# A helical minibinder against a Bradyrhizobium YybH family protein

The target, a YybH family protein from an unclassified Bradyrhizobium: MSPLPVANTDIVQFFRHWLESFAGYVREVDYASARPLFHPDVLAFGTHNDVIPGLDQWVSTQWNNVWPKTTDFHFVLDQTSILASADGTMATVIAPWASTGYHPDGSPFPRPGRATMVFARNGETWLCVHSHMSLNRGVPQASHANRPVKAW

The starting binder, 64 residues long: MKEVKLLFKILFDKFDKLIELEREVRKLPPGEPNKEIMKIVRKMRKETFEEFREAFKLEAKLRR

The predicted pose of the binder on its target:
Amino acid sequence: MSPLPVANTDIVQFFRHWLESFAGYVREVDYASARPLFHPDVLAFGTHNDVIPGLDQWVSTQWNNVWPKTTDFHFVLDQTSILASADGTMATVIAPWASTGYHPDGSPFPRPGRATMVFARNGETWLCVHSHMSLNRGVPQASHANRPVKAW
Amino acid sequence: MKEVKLLFKILFDKFDKLIELEREVRKLPPGEPNKEIMKIVRKMRKETFEEFREAFKLEAKLRR
Repeated sequence: MSPLPVANTDIVQFFRHWLESFAGYVREVDYASARPLFHPDVLAFGTHNDVIPGLDQWVSTQWNNVWPKTTDFHFVLDQTSILASADGTMATVIAPWASTGYHPDGSPFPRPGRATMVFARNGETWLCVHSHMSLNRGVPQASHANRPVKAW
Repeated sequence: MKEVKLLFKILFDKFDKLIELEREVRKLPPGEPNKEIMKIVRKMRKETFEEFREAFKLEAKLRR
């Protein structure tokens, strides 16, 4: 049985830095910096939506409902795996993540989840073409915009 | 090319240091002067990631 197609060191380091950058954009609610990381026709699953076709729709539905209502989004990089096709044209990132959600009264709760993201090379650059993000079992779906302190 | 590998090493090291600094600033209360410090650090991180993406494009062209 062939081993898993783990990406080479350079690709692994690229995607670890990609994940740190994307997580920063989520924490900053910086759509302008995040959008170029994705194919405009990206296919997404959100935490409470069916297939969302296209980046514009994904932003207007999932990003708008999550990013400004949570804090401290980050990937768990020591538990992240990065696979790549033999010809180096496709890659898959498998990453746990966590953030902080907020109840209506402003009290925080842990908001951990998992991501599978699929990338394709568009010429000399990588674009995310599919994102599947889900919450861990039992995590509340809703987070409320009444955060007690504006976070970074 | 060893020059391109050195370029990646420099950019990786810079990016990692900026991430560490951003994490430390995030522990501080939001507000002045910490807000301005955070703006500078985040700007540098974003620019460094873009430089890394451009270096990756250069490396891909050189393999052709």

The site centers on a helical surface of the target that includes Phe14, His17, Trp18, Glu20 and Ser21. On one side lie Arg27, Glu28 and the terminal Trp152, and on the other lie Asp10 and a loop running from Arg121 to Trp126. The binder presents two helices joined by a loop. Its first helix lays Phe12 and Phe15 around target His17, while its second contributes Phe49, Phe52 and Phe56, flanked by basic residues.

All structures and binding effects described here come from computation rather than measurement. Each variant is made from the best design so far, the incumbent, and compared with it. Replacements always refer to the binder.

## The binder's connecting loop

Leu28Lys renders the binder more potent at binding the target, according to the prediction. Both leucine and lysine at this loop position form a backbone hydrogen bond to target Trp152, so the contacts do not explain the gain. A charged side chain may simply suit a solvent-facing loop better than a hydrophobic one. Lys28 is carried forward.

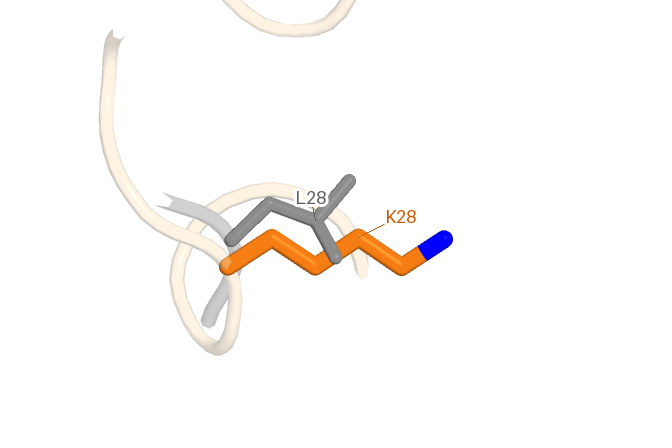
Leu28Lys, with the old side chain in gray and the new one in orange; target residues are blue in close-ups, though none is near enough to appear here. Dashes in these pictures mark polar contacts in a single prediction; only those that persist from model to model count as bonds in the text.

## Position 15 and the central target helix

The predicted effect of Phe15Tyr on binding is strongly negative. In the incumbent, Phe15 of the first helix rests against target His17 and Glu20, but with tyrosine the binder has no reliable placement. The only addition is a hydroxyl, which may be hard to accommodate as this incumbent sits on the target. Phe15 stays.

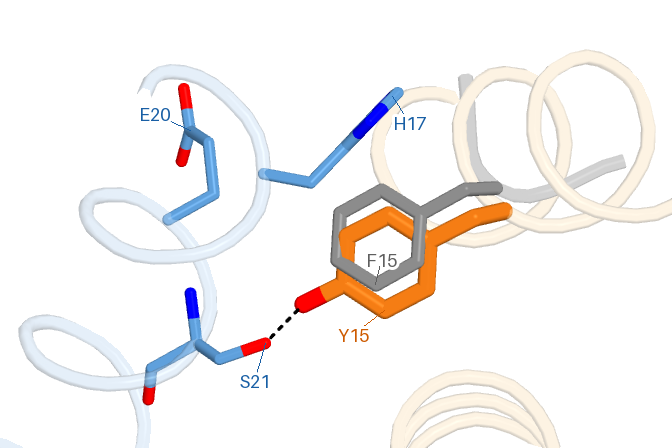
Phe15Tyr beside target His17, Glu20 and Ser21.

Our model suggests that Phe15Tyr + Arg53Gln greatly hinders recognition of the target. Arg53, on the binder's second helix, only grazes target Phe14, Pro36, Leu37 and Thr125 at this stage. No dependable complex emerges, and since Tyr15 alone has that effect, the variant says little about glutamine.

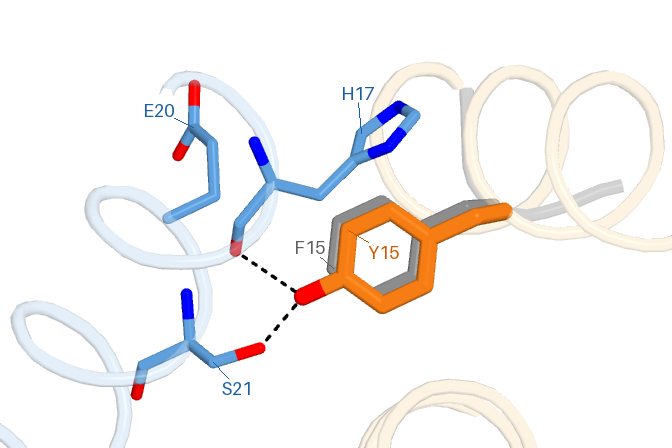
The Phe15Tyr replacement of this pair, with target His17, Glu20 and Ser21.

Phe15Tyr + Phe49Leu is likely a major setback. Binder Phe49 sits in the middle of the site, against target Phe14, His17, Trp18, Ser21 and Leu37. Leucine keeps the hydrophobic character but offers less surface to these neighbors. The binding geometry is again uncertain, and any cost of leucine cannot be separated from that of tyrosine.

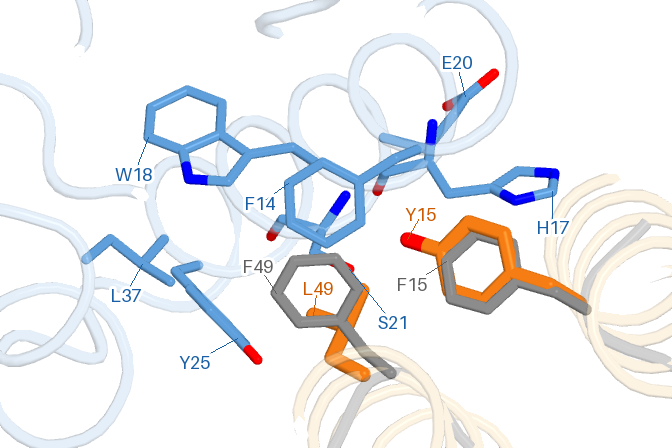
Phe49Leu and Phe15Tyr laid onto the incumbent's pose, among target Phe14, His17, Trp18, Glu20, Ser21, Tyr25 and Leu37.

With the incumbent as the baseline, Phe15Tyr + Arg26Tyr sharply lowers predicted affinity for the target. Arg26, near the end of the binder's first helix, lies close to the like charge of target Arg27, but it also forms a salt bridge with target Asp72 and meets Trp152 through packing and a backbone hydrogen bond. Tyrosine would remove repulsion and salt bridge together. This variant cannot be placed with confidence either, and the incumbent still carries only Leu28Lys.

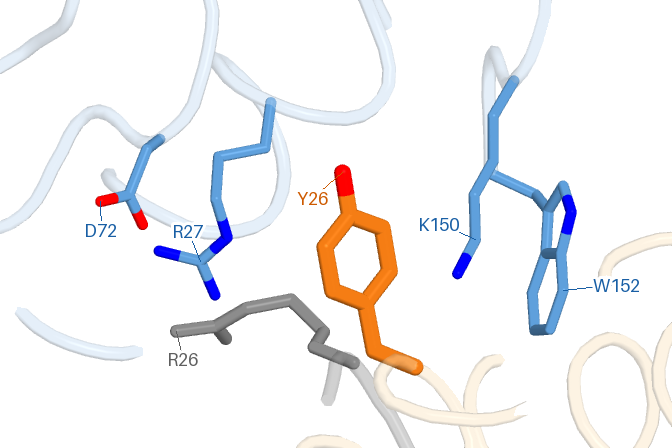
Arg26Tyr near target Arg27, Asp72, Lys150 and Trp152.

## The second helix and the flanks of the site

Pro30Asp + Arg42Phe + Lys61Asn is predicted to render the binder far less potent at binding the target. In the incumbent, loop residue Pro30 lies against target Lys150 and Trp152. On the second helix, Arg42 forms a salt bridge with target Glu28, while Lys61 only brushes target Glu124. The variant has no well-defined bound arrangement and is set aside. Losing the salt bridge or the proline's rigidity could be responsible, but neither change is tested alone.

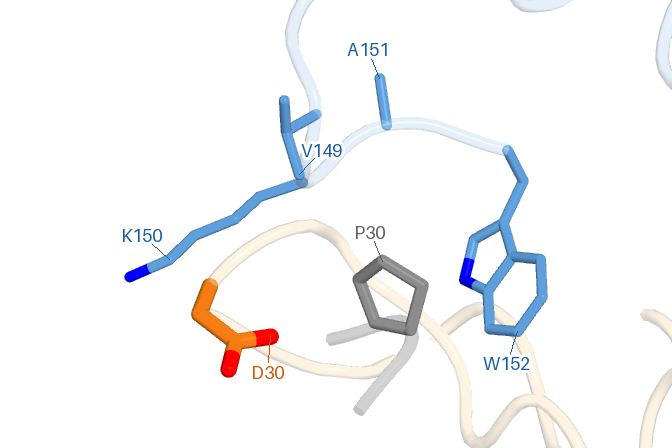
Pro30Asp laid onto the incumbent's pose, beside target Val149, Lys150, Ala151 and Trp152.

The computed effect of Phe52Ile + Lys57His on binding is strongly positive. Both second-helix positions keep their target partners: Phe14 and His17 for residue 52, and Glu124 for residue 57. The differences appear elsewhere. Binder Phe8 and Phe56 now reach target Asp10, and binder Phe15 reaches target Ser21, while the salt bridge from binder Glu22 to target Arg27 and the backbone bond from Lys28 to target Trp152 disappear.

A plausible inference is that a smaller residue at position 52 lets the helices settle differently against the target's rings, although this pair does not isolate it. Both replacements enter the incumbent.

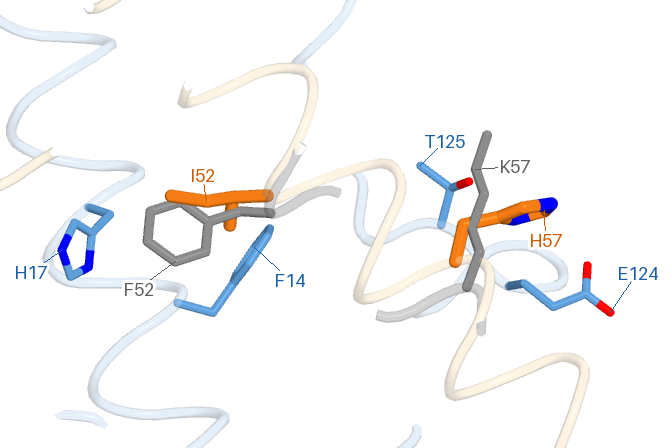
Phe52Ile and Lys57His with target Phe14, His17, Glu124 and Thr125.

Our model suggests that Phe8Ala + Glu59Asp + Ala60Lys severely hinders recognition of the target. On the first helix, alanine gives up the contact of Phe8 with target Asp10. On the second, Glu59 had lightly touched target Arg121, whereas Asp59 sits near the negative Asp10. Ala60 had rested on target Glu124, whereas Lys60 approaches the positive Arg121. Lost packing and charge repulsion probably outweigh a restored Glu22 salt bridge and a new contact between binder Phe56 and target Ile11. The incumbent stands.

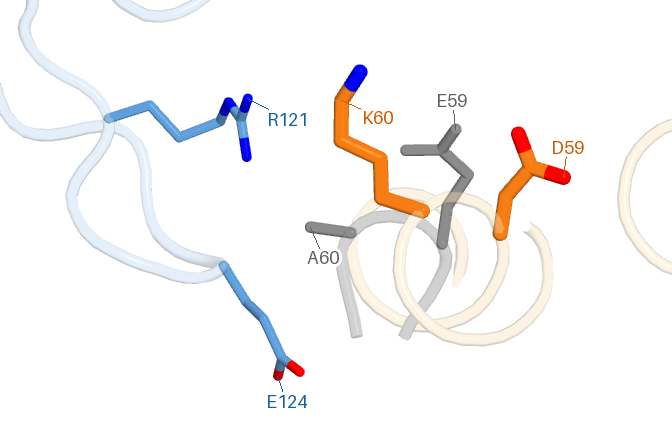
Ala60Lys and Glu59Asp near target Arg121 and Glu124.

Phe8Leu + Glu22Phe + Lys46Arg is likely a large setback. Removing binder Glu22 should relieve its repulsion with target Glu28. However, the variant also trades away the ring that lies on target Asp10 and alters Lys46, which packs against target Tyr25 and pairs with Glu28 and Asp30. Arginine preserves that charge but changes its shape and reach. With no trustworthy structure, the cause remains unresolved, and none of these replacements is kept.

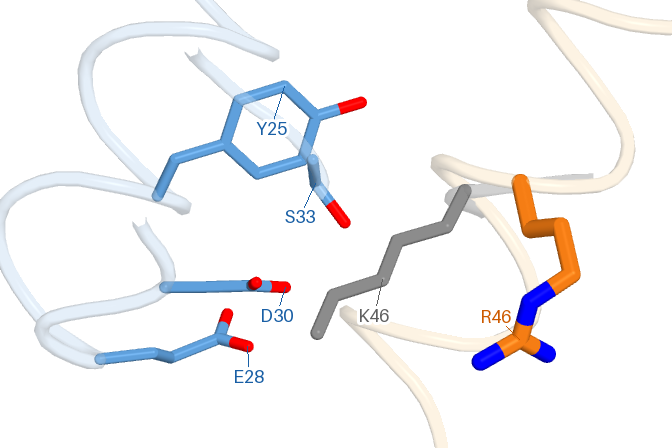
Lys46Arg laid onto the incumbent's pose, with target Tyr25, Glu28, Asp30 and Ser33.

## Around target Phe14 and Thr125

Relative to the incumbent, Arg53Gln greatly lowers modelled affinity for the target. Binder Arg53 by now lies across target Phe14 and Leu37 and donates a hydrogen bond to the backbone of Pro36. Glutamine retains only the Phe14 contact, suggesting that arginine's length and terminal donors matter here. Binder Phe8 also leaves target Asp10, and the return of the Glu22 salt bridge and Lys28 backbone bond does not compensate. Arg53 stays.

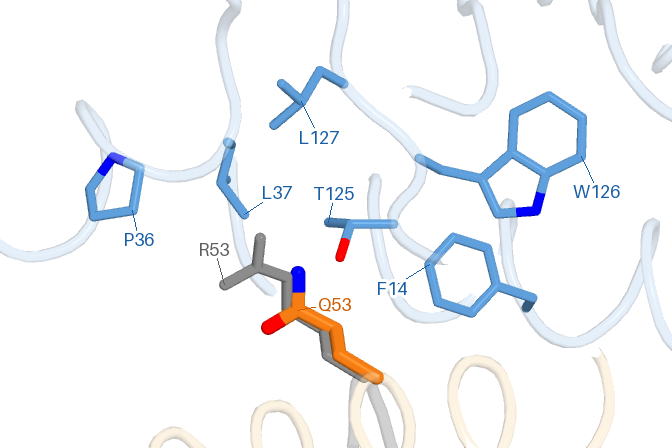
Arg53Gln among target Phe14, Pro36, Leu37, Thr125, Trp126 and Leu127.

Ile52Ser + His57Lys + Arg63Ser is expected to render the binder more potent at binding the target. Ser52 still touches target Phe14 but no longer His17. The restored Lys57 extends along target Thr125 as well as Glu124, and position 63, at the end of the second helix, has no persistent partner before or after.

Elsewhere, binder Phe12 gains target Asp10, and binder Lys28 and Arg53 make backbone hydrogen bonds to target Trp152 and Thr125, respectively. Binder Phe15 releases target Ser21, and Phe56 releases target Asp10. The benefit may come from this redistribution and cannot be assigned to one replacement. The variant becomes the incumbent.

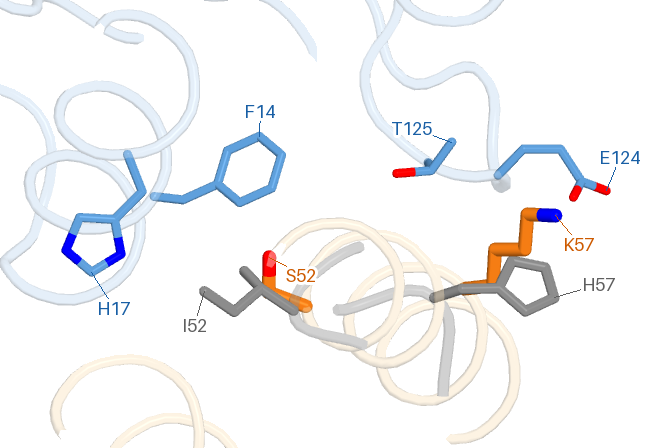
His57Lys and Ile52Ser with target Phe14, His17, Glu124 and Thr125.

## The first helix, from target His17 to Trp152

The predicted effect of Asp16Thr on binding is strongly negative. Binder Asp16 hydrogen-bonds to target His17, whereas threonine finds no lasting contact, presumably because its short, neutral side chain cannot stand in for the carboxylate. Other losses follow: target Asp10 loses its salt bridge with binder Lys5 and its packing with Phe12, and the Lys28 backbone bond breaks. Asp16 is retained.

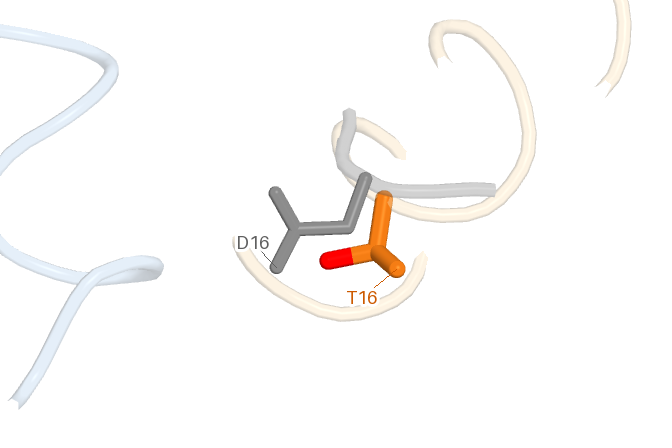
Asp16Thr, with the old binder laid onto the new pose and no target residue near enough to draw.

Our model suggests that Phe8His + Arg26Gly + Lys35Glu greatly hinders recognition of the target. In the incumbent, Phe8 covers target Asp10, Arg26 leans on target Trp152, and Lys35 of the second helix skims the same tryptophan. None of the new residues holds a contact, and binder Lys28, Pro30 and Met38 also let go of Trp152. This end of the interface appears to come loose, perhaps helped by glycine's low helix propensity, even though the repulsion with target Arg27 is gone. The variant is discarded.

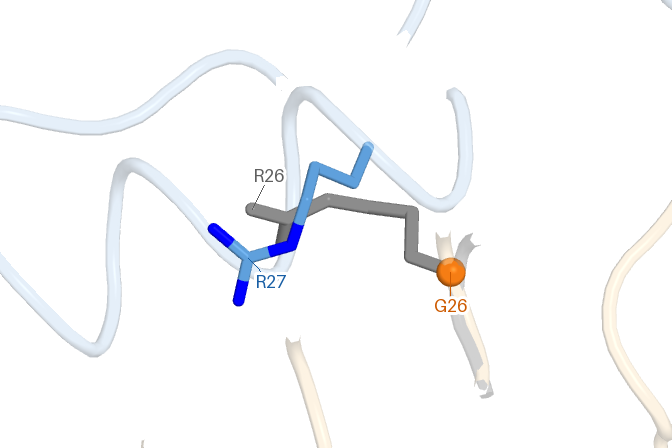
Arg26Gly near target Arg27, with the old binder laid onto the new pose.

Phe15Tyr + Arg26Tyr + Ser63Arg is likely a wash. Tyr15 keeps the packing against target His17 and Glu20 and adds hydrogen bonds to Ser21 and the backbone of His17. Tyr26 avoids the repulsion with target Arg27, stays on Trp152 and hydrogen-bonds to Lys150. Arg63, unlike serine, bonds to the backbone of target Asp87, but it approaches the positive Arg121. Meanwhile, binder Arg45 exchanges its salt bridge with target Glu28 for proximity to Arg27, and binder Lys28 and Phe56 lose their contacts with target Trp152 and Arg121, respectively. Gains and losses seem to cancel, and the incumbent stays.

This variant differs from the earlier, much poorer Phe15Tyr + Arg26Tyr design only in having serine instead of phenylalanine at position 52. Tolerance of the tyrosines thus depends on that position in the predictions, possibly because the smaller residue leaves room around target His17.

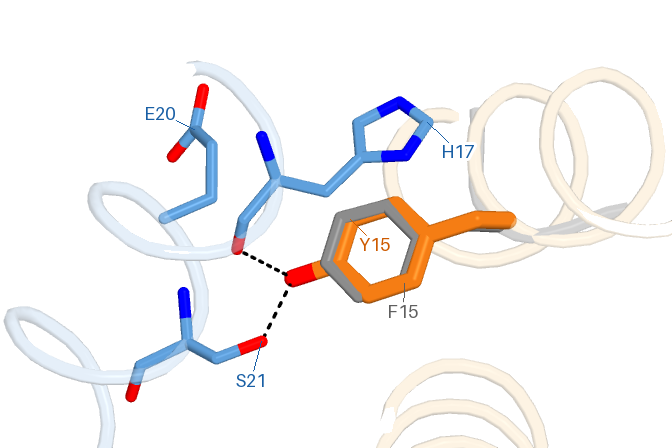
Phe15Tyr in this variant, beside target His17, Glu20 and Ser21.

## Beside target Glu20 and Leu37

Against the incumbent, Ile19Leu keeps predicted affinity for the target near baseline. Either isomer packs from the first helix onto target Glu20, so branching seems to matter little. Scattered changes, including a gained contact between binder Phe49 and target Leu37 and a lost Lys28 backbone bond, bring no net advantage. Ile19 remains.

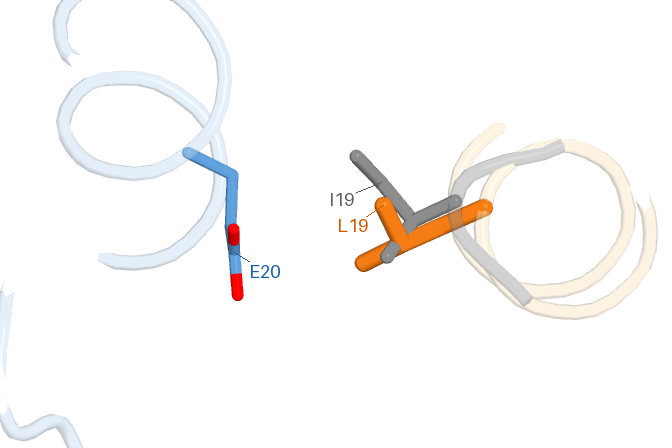
Ile19Leu against target Glu20.

Glu50Asp leaves the binder neither clearly more nor less potent in the prediction. Glu50, on the second helix, scarcely reaches target Leu37, and the shorter aspartate keeps the charge without a steady partner, as fits a peripheral position. Binder Asp16 gains a hydrogen bond to target Gln13, while Phe56 loses target Ile11. The replacement is not adopted.

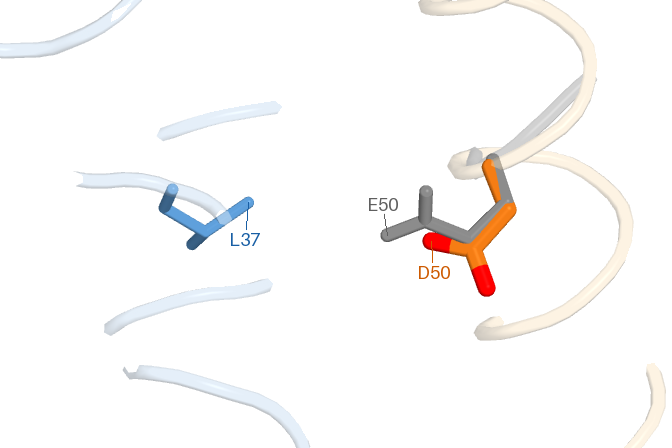
Glu50Asp near target Leu37.

## The interface as a whole

The best design carries Leu28Lys + Phe52Ser + Arg63Ser, with position 57 back at its original lysine. It is predicted to bind far better than the starting design, and its interface is modelled with confidence.

Its sequence: MKEVKLLFKILFDKFDKLIELEREVRKKPPGEPNKEIMKIVRKMRKETFEESREAFKLEAKLSR

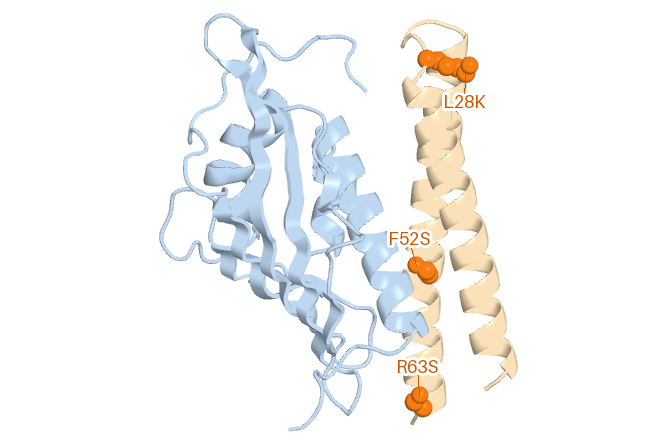
The whole final complex, with the target in pale blue, the binder in pale orange and the side chains that differ from the start as orange spheres.

The predictions favor an aromatic binder face, with Phe8, Phe12, Phe15, Phe49 and Phe56 covering the target helix from Asp10 to Ser21, and a residue smaller than phenylalanine at position 52. Single replacements support aspartate at 16, to hydrogen-bond with target His17, and arginine at 53, to reach the backbone of target Pro36. Around this center, the favored design matches charges: binder Arg42 and Arg45 meet target Glu28, while binder Lys5, Arg23 and Glu59 meet target Asp10, Glu20 and Arg121, respectively. Binder Arg26, Pro30 and Met38 gather around target Trp152, with lysine preferred to leucine at nearby position 28.

Binder positions 19 and 50 accept the conservative changes tried. The predictions argue against combining Tyr15 with Phe52 and against shortening the reach of Asp16 or Arg53. On the less direct evidence of combined replacements, they also disfavor giving up Phe8, loosening the contacts around target Trp152, and placing like charges beside target Asp10 and Arg121.